The target was the polymerase beta nucleotidyltransferase domain-containing protein of a Clostridiales bacterium, possibly represented here by a single domain.

Target sequence: MPFKHGVDEEWKQRLEGEIERMKSIFPTMGIQKALLFGSAARGDVTESSDIDLILIKDTEARFLDRLEEALAALEPRVDLDVLVYTPEEFEELVRTRPFFERALKEGRVLYEA

Starting binder sequence: QLFKPGDRIEIDAFIDNEDDIDDVYFSLLILEEGGLVETTILDEEEAEELLEKGKKVPVPVVLTVPEDARSRVFEKIIEKLKKVLGGNFTLRIQ

A model of the two together, with the target as the first chain:
């Protein structure tokens, strides 16, 4: 029998609950798309897992201001890594960086305007 | 350890494990895009090649503590790097 991770099952439910909470906020954030990637997108989570999130938003804000704005709006209750790019920035990164190509390929679209 | 706006910080850091590349590069990407990093970050492919040859990947970072409210994001990123790199992370304030 494969091992069951009872603690992991409770953590998975907590992460999914947090994802559903954030999905209710995304429409207010002026974003075009929200992409979940990493272990949370795969459903392969442990107690140390965080949510890895990429937001696509037309914005002229400075990069770090975008991150602060996103965190302020989402008020995450679990560890959250968030990146905010314009559509043009994200398209370029997907073409040129294996990290972003994997994120798009393995990711789960949580929201699309 | 409290940083003051305007402090110049030198980080001598090394990656010795492929599993850390994504976490470190994610943090460095935020610093680089935020205009906080003054040094060149190695390509992911070059980093993987060094590790395959049994070498550590140097991550020399020089940055200036920002003057504004962004210090919370900055401090959070520095703490993440410190946590990921452990003993391969040394920080000096100029």
């Amino acid at each position: 029998m494969p091992f069951k991770h009872g603690v992991d099952e409770e953590w998975k439910q907590r992460l999914e609950g947090e994802i559903e909470r954030m999905k209710s906020i995304f429409p207010t954030m002026g974003i075009q798309k929200a992409l979940l990637f990493g272990s949370a997108a795969r459903g392969d989570v442990t107690e140390s897992s965080d949510i890895d999130l990429i937001l696509i938003k037309d914005t002229e804000a400075r990069f770090l201001d975008r991150l602060e704005e996103a965190l302020a709006a989402l008020e995450p209750r679990v560890d959250l890594d968030v990146l905010v790019y314009t559509p043009e920035e994200f398209e370029e990164l997907v073409r040129t960086r294996p990290f972003f190509e994997r994120a798009l390929k393995e990711g789960r679209v949580l929201y699309e305007a | 350890q409290l940083f003051k706006p305007g402090d110049r910080i030198e980080i001598d850091a090394f990656i010795d494990n492929e599993d850390d590349i994504d976490d470190v590069y994610f943090s460095l990407l935020i610093l680089e895009e935020g205009g906080l990093v003054e040094t060149t970050i190695l390509d992911e492919e070059e980093a993987e090649e060094l590790l395959e040859k049994g070498k550590k990947v140097p991550v020399p970072v020089v940055l200036t503590v920002p003057e504004d409210a962004r210090s919370r994001v900055f401090e959070k990123i520095i703490e993440k790097l410190k946590k990921v790199l452990g003993g391969n992370f040394t920080l000096r304030i100029q």

All structures and all changes in binding described here came from computation, and none from measurement.

The first trial, E33F in the binder's first helix, improved predicted binding. The glutamate had lain against the target's F63, and the phenylalanine kept that contact while reaching Y85 and L93. An aromatic ring probably suited this largely nonpolar patch better than a carboxylate, which is costly to remove from water. The variant became the current lead.

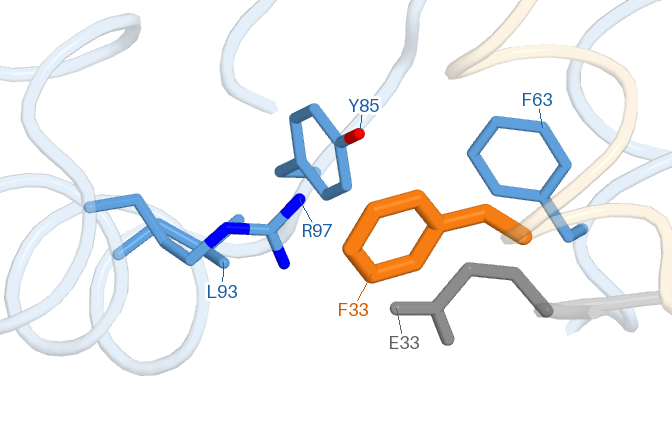
E33F beside target residues F63, Y85, L93 and R97, with the old side chain in gray, the new one in orange and the target's residues in blue. Only one of the repeated predictions is pictured each time, with dashes for its possible hydrogen bonds; a bond that most other predictions lack is treated as absent in the text.

G34F+K80N came out far behind in the prediction, and the binder could no longer be placed reliably. In the current lead, G34 only grazed the target's F63 and L64, while K80, in the third helix, formed salt bridges with the target's D50, D52 and D81. Asparagine could not balance those charges, and a ring in place of glycine may have crowded the interface, but the two effects were not separated.

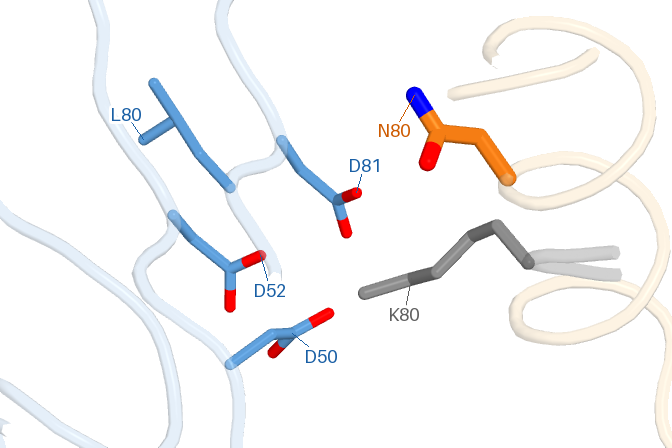
K80N with the target's D50, D52, L80 and D81.

Computed binding went up with R70H+V73I. The loop arginine had formed salt bridges with the target's D65 and E68; histidine instead hydrogen-bonded to D65 and rested against L64. In the third helix, isoleucine extended the valine's contact with target E68 to L67, and the binder's L36 also met target L64. Added nonpolar contact may have outweighed the lost charge pairs, although neither substitution could be credited alone. Both were carried forward.

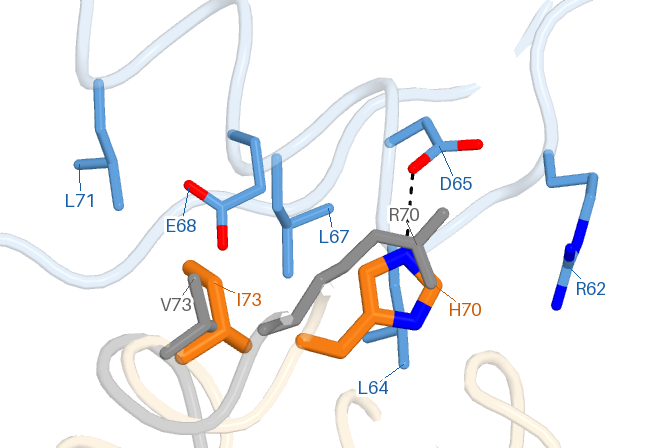
R70H and V73I among target residues R62, L64, D65, L67, E68 and L71.

I30F+E32Q+F33W was predicted to be strongly deleterious and gave no trustworthy model of the complex. All three positions lay in the first helix, where I30 had touched the target's D81 and L83, E32 had paired with R97, and F33 had sat among F63, Y85, L93 and F100. Enlarging two closely fitted side chains while removing a charge offered several possible causes, and the substitutions were dropped.

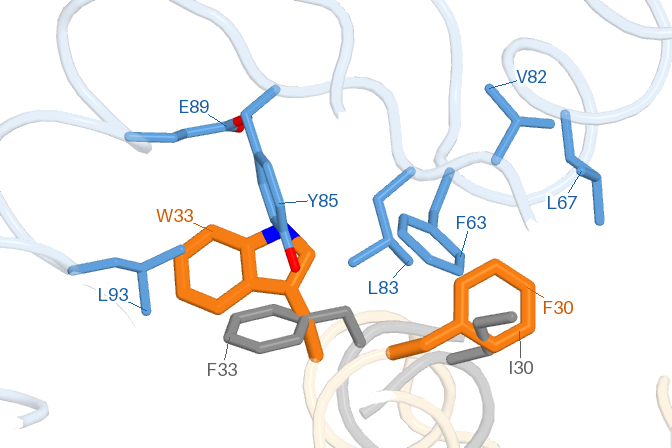
F33W and I30F near the target's F63, L67, V82, L83, Y85, E89 and L93.

With F33V+K83M, predicted binding was greatly reduced, and the binder's position again became uncertain. Valine was probably too short to span the patch covered by F33. In the third helix, K83 had hydrogen-bonded to the backbone of target S48 and formed salt bridges with D50 and D79, interactions that the uncharged methionine could not reproduce. Either loss may have been responsible.

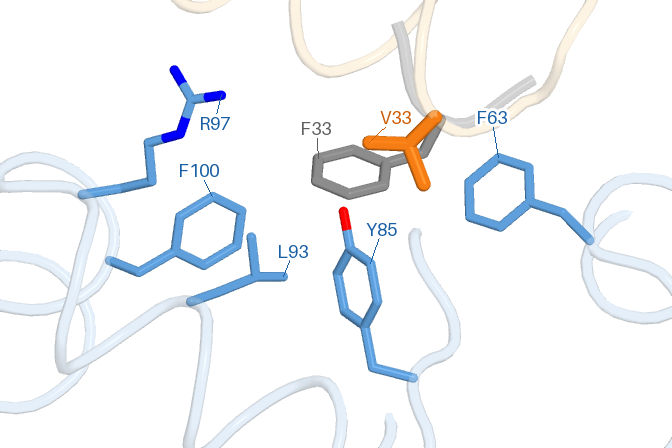
F33V facing target residues F63, Y85, L93, R97 and F100.

The single substitution F26M came out ahead in the prediction. From the first helix, the phenylalanine had covered target strand residues D52, L53, I54, D81, V82 and L83. Methionine gave up L53 and I54, kept the rest and reached F99. Elsewhere, the binder's D22 met target G38, while its D20 lost a salt bridge with R42. A flexible, unbranched side chain may have followed this mixed polar and nonpolar surface better than a rigid ring. M26 joined the current lead.

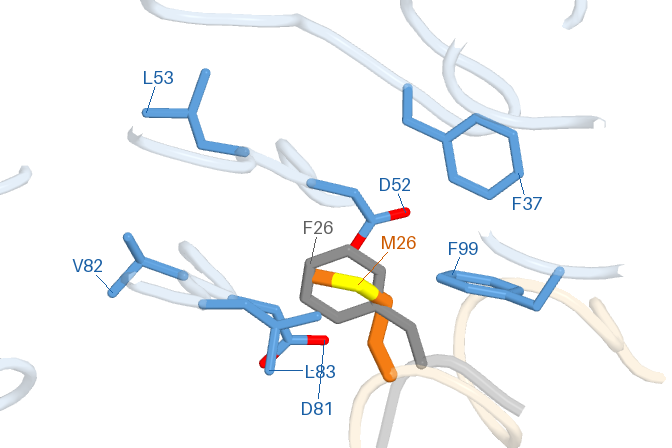
F26M with the target's F37, D52, L53, D81, V82, L83 and F99.

E32W was expected to hurt binding severely, and no dependable binding arrangement emerged. The glutamate's partner had been the target's R97, to which it made a salt bridge. Because this substitution stood alone, the result could be assigned to position 32, although it did not distinguish the loss of charge from the added bulk of tryptophan.

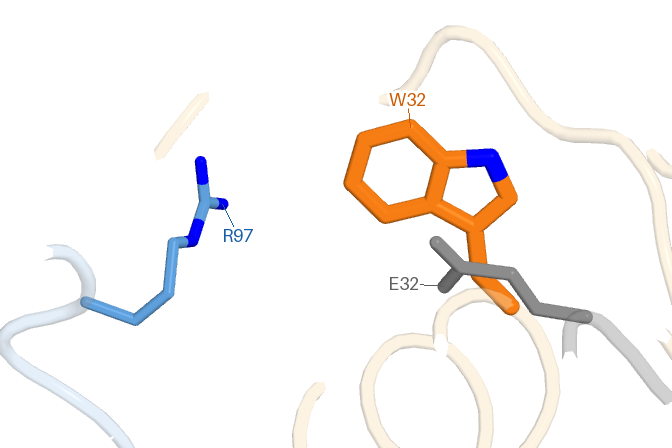
E32W next to target R97.

Computed binding went down sharply for Y25R+E45D. Like the tyrosine before it, the arginine in the first helix lay against the target's F99, but it also brought a positive charge close to R102. Position 45, in the second helix, had no consistent target contact in either form. Repulsion from R102 was therefore a plausible cause, though an indirect effect of E45D could not be excluded.

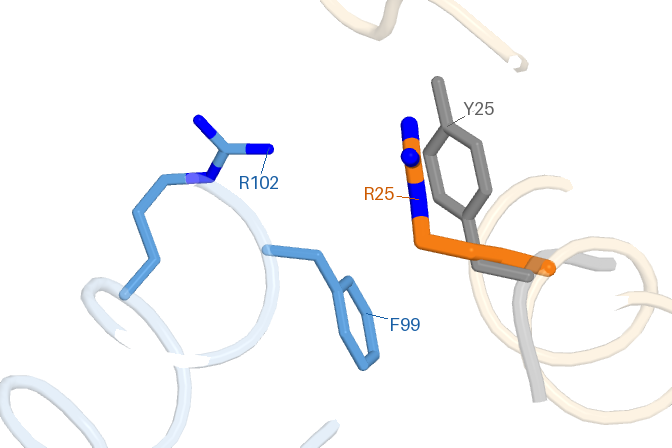
Y25R beside the target's F99 and R102.

Y25F left predicted binding essentially unchanged. Both rings rested on the target's F99, suggesting that the tyrosine hydroxyl contributed little. New contacts elsewhere, including one between the binder's E45 and target P98, brought no clear benefit, and the current lead kept its tyrosine.

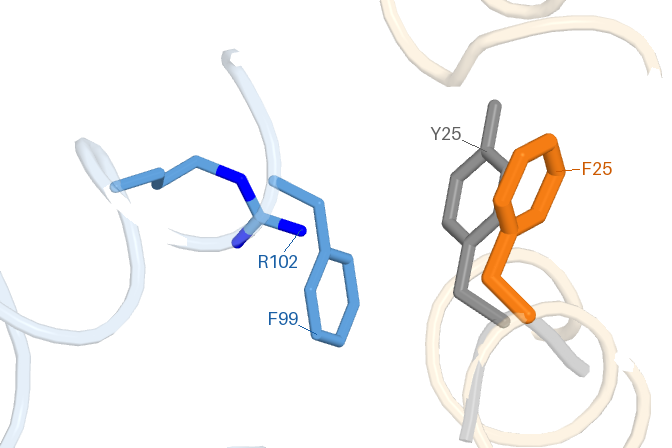
Y25F with target residues F99 and R102.

I9V+I77T was predicted to be beneficial. Position 9, in the binder's first strand, had no persistent contact with the target before or after. In the third helix, I77 had only brushed target L64, and threonine made no lasting contact. The binder's I73 newly reached target L71, perhaps through a small shift of the helix, but the contacts did not otherwise explain the gain. Both substitutions were retained.

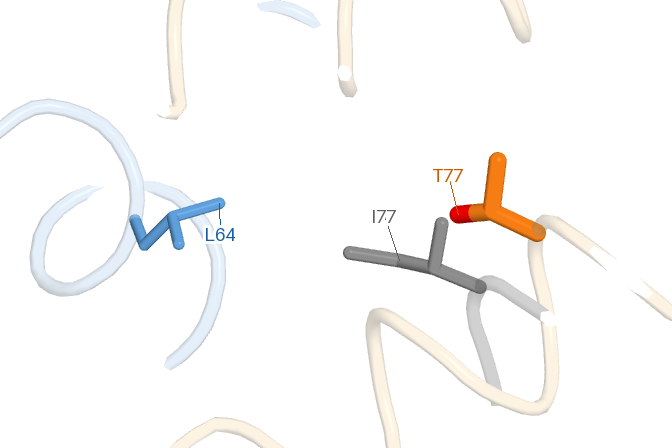
I77T near target L64.

The pair F33V+E44N fell far behind the current lead in the prediction. Valine still touched the target's F63 but no longer reached Y85 or L93. In the second helix, E44 had lain along target P98 and F99, hydrogen-bonded to the F99 backbone and formed a salt bridge with R102; the shorter, neutral asparagine merely skimmed F99 and R102. Both sites thus lost interactions, and their shares of the decline remained unknown.

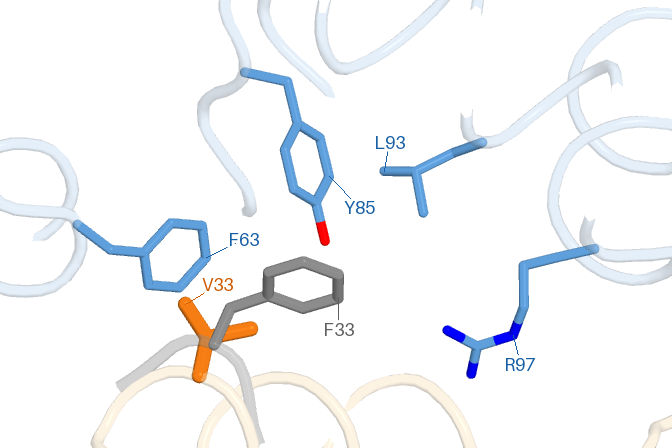
F33V with the target's F63, Y85, L93 and R97.

Predicted binding also dropped steeply with E44R+I73F. Arginine stayed against the target's F99 but lost the backbone hydrogen bond and replaced attraction to R102 with a close approach of like charges. The binder's E48 gained a salt bridge to R102, while its D22 lost one. Phenylalanine at 73 touched the same target residues as isoleucine, L67, E68 and L71, so the charge reversal was the more evident explanation, though it was not isolated.

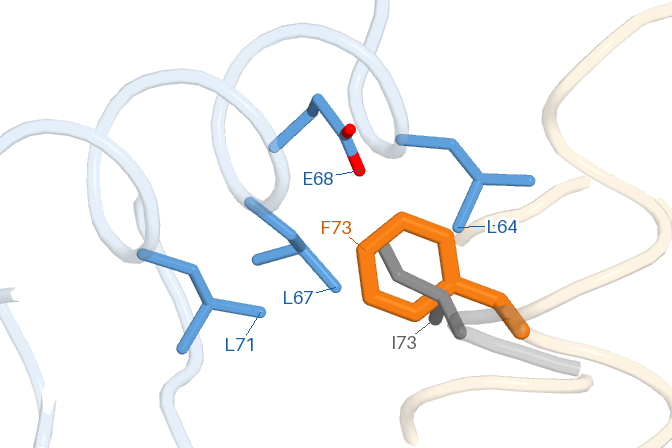
I73F among target residues L64, L67, E68 and L71.

E44L+E48Q was predicted to be deleterious. Leucine lay against the target's F99 and R102 but could supply neither the hydrogen bond nor the salt bridge of glutamate. Further along the second helix, E48 had lacked a regular partner, and glutamine only just reached R102. Together with the asparagine and arginine variants, this suggested that position 44 needed a carboxylate, although each of those trials included a second substitution.

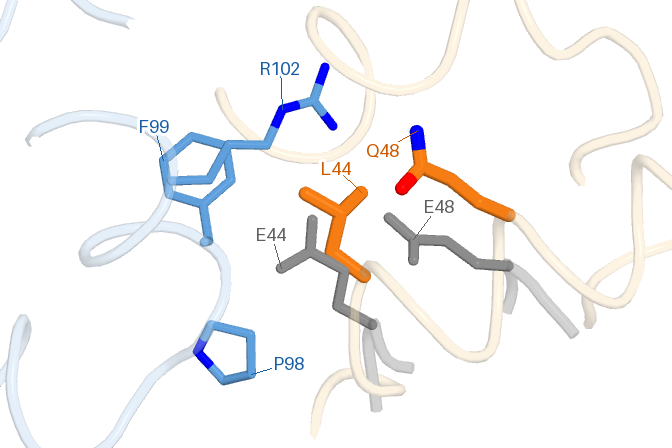
E44L and E48Q beside the target's P98, F99 and R102.

For M26I+G34A, computed binding went down. Isoleucine kept the methionine's contacts with target F37, D52 and D81 but lost V82, L83 and F99, probably because its branched side chain had less reach. Alanine at 34 settled against target L64. The binder's D22 also lost its salt bridge with R102 and came close to the similarly charged D52, hinting that the first helix had shifted.

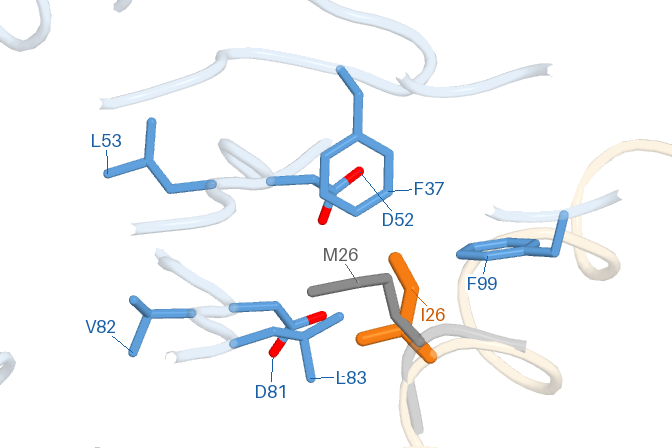
M26I with target residues F37, D52, L53, D81, V82, L83 and F99.

E32L+K76E reduced predicted binding by a wide margin. Leucine lost the salt bridge to the target's R97 and hardly touched it. K76 had hydrogen-bonded to the backbone of target L80, presumably as a donor, a role glutamate could not fill, and E76 found no stable partner. The binder's E44 also came away from P98 and F99. The result was consistent with a need for an acid at 32, but the loss at 76 may have mattered as much.

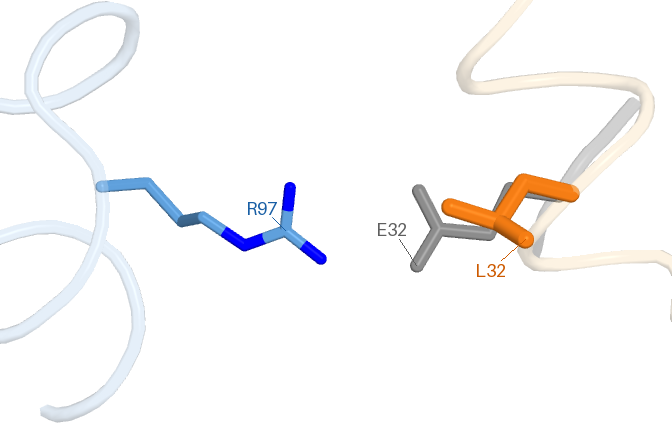
E32L next to the target's R97.

Y25W+L29M+G34Q, all in the first helix, was expected to hurt considerably. Tryptophan remained on the target's F99, methionine kept F99 and F100 but exchanged L83 for R97, and glutamine contacted L64. The binder's E44 and E48 even gained salt bridges, to R97 and R102 respectively, so the contacts did not account for so large a decline. Every variant that replaced G34 had come out behind, possibly for lack of room, but none had replaced it alone.

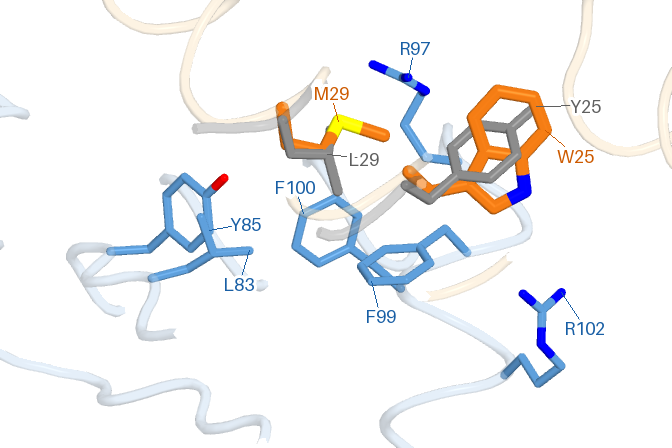
L29M and Y25W near target residues L83, Y85, R97, F99, F100 and R102.

Predicted binding improved with N17E+Y25F+S71L. Neither loop position 17 nor position 71, in the binder's third helix, engaged the target consistently before or after, and F25 kept the contact with target F99. Elsewhere, the binder's D20 regained its salt bridge with R42, I30 returned to D81, and E44 paired with R97 while leaving P98. Since Y25F alone had been neutral in an earlier design, the gain may have arisen indirectly from the other substitutions or from the combination. All three entered the current lead.

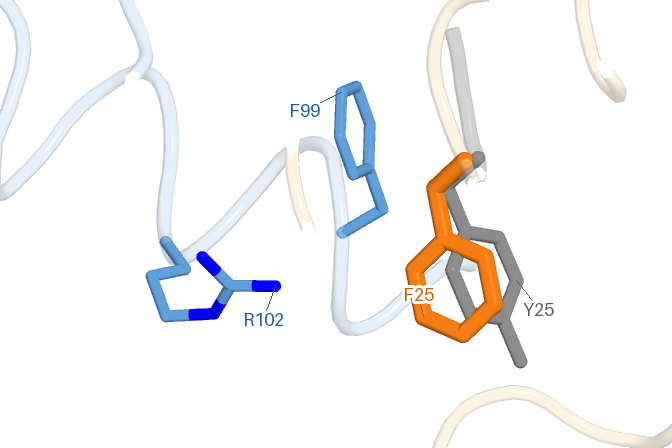
Y25F alongside the target's F99 and R102.

D68P was predicted to be neutral. Neither aspartate nor proline at this binder loop position maintained contact with the target. The D20 salt bridge to target R42 and the contacts of M26 and E44 with F99 and its backbone, respectively, were lost without a clear penalty, a reminder that individual modelled contacts did not always track the outcome. The substitution was not adopted.

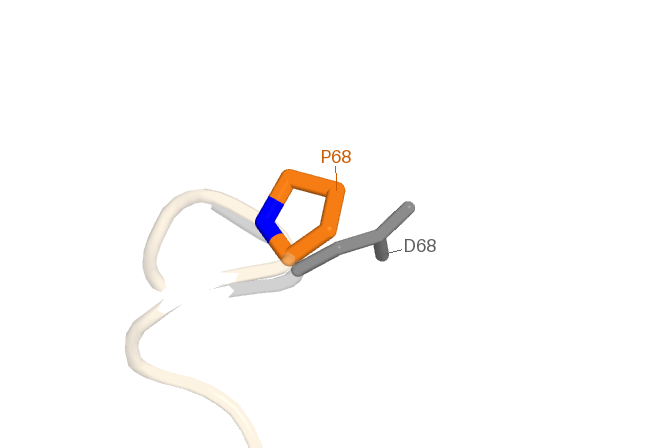
D68P, with no target residue close enough to be drawn.

The best design overall therefore carried I9V+N17E+Y25F+F26M+E33F+R70H+S71L+V73I+I77T. It came out far ahead of the starting binder in the prediction, and its interface was modelled with confidence.

Final binder sequence: QLFKPGDRVEIDAFIDEEDDIDDVFMSLLILEFGGLVETTILDEEEAEELLEKGKKVPVPVVLTVPEDAHLRIFEKTIEKLKKVLGGNFTLRIQ

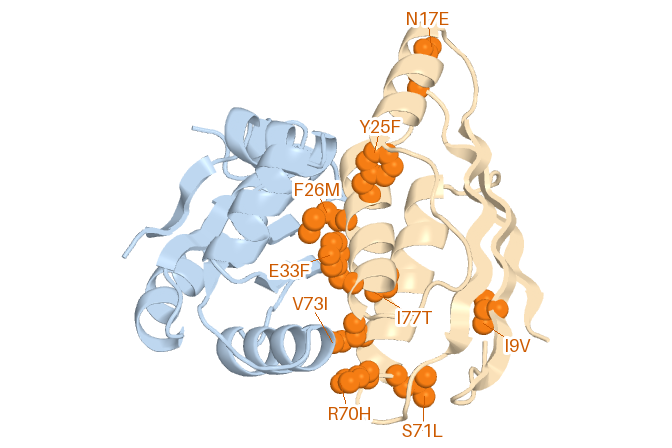
The whole final complex, with the target in pale blue, the binder in pale orange and the side chains that differ from the start as orange spheres.

Against this target, the predictions favored a first helix with a well-fitted nonpolar face. The clearest preferences were phenylalanine at binder position 33, covering the target's F63, Y85 and L93, and methionine at 26, reaching across D52, D81, V82, L83 and F99. The binder's L29 and I30 completed that face, with phenylalanine or tyrosine at 25 against target F99. Histidine at 70 and isoleucine at 73 were favored together along the target helix bearing L64, D65, L67, E68 and L71.

Around this core, the favored designs matched the target's charges. Binder acids at 20, 22, 32, 44 and 48 met the target's R42, R97 and R102, while lysines at 80 and 83 met D50, D52, D79 and D81. The predictions argued against replacing E32 or E44, removing those lysines or K76, placing positive charge near target R102, putting short branched side chains at 26 or 33, and adding bulk at 30, 33 or 34. Most of these cautions rested on combined substitutions and were less certain than the preferences at 26, 32 and 33 that single substitutions revealed.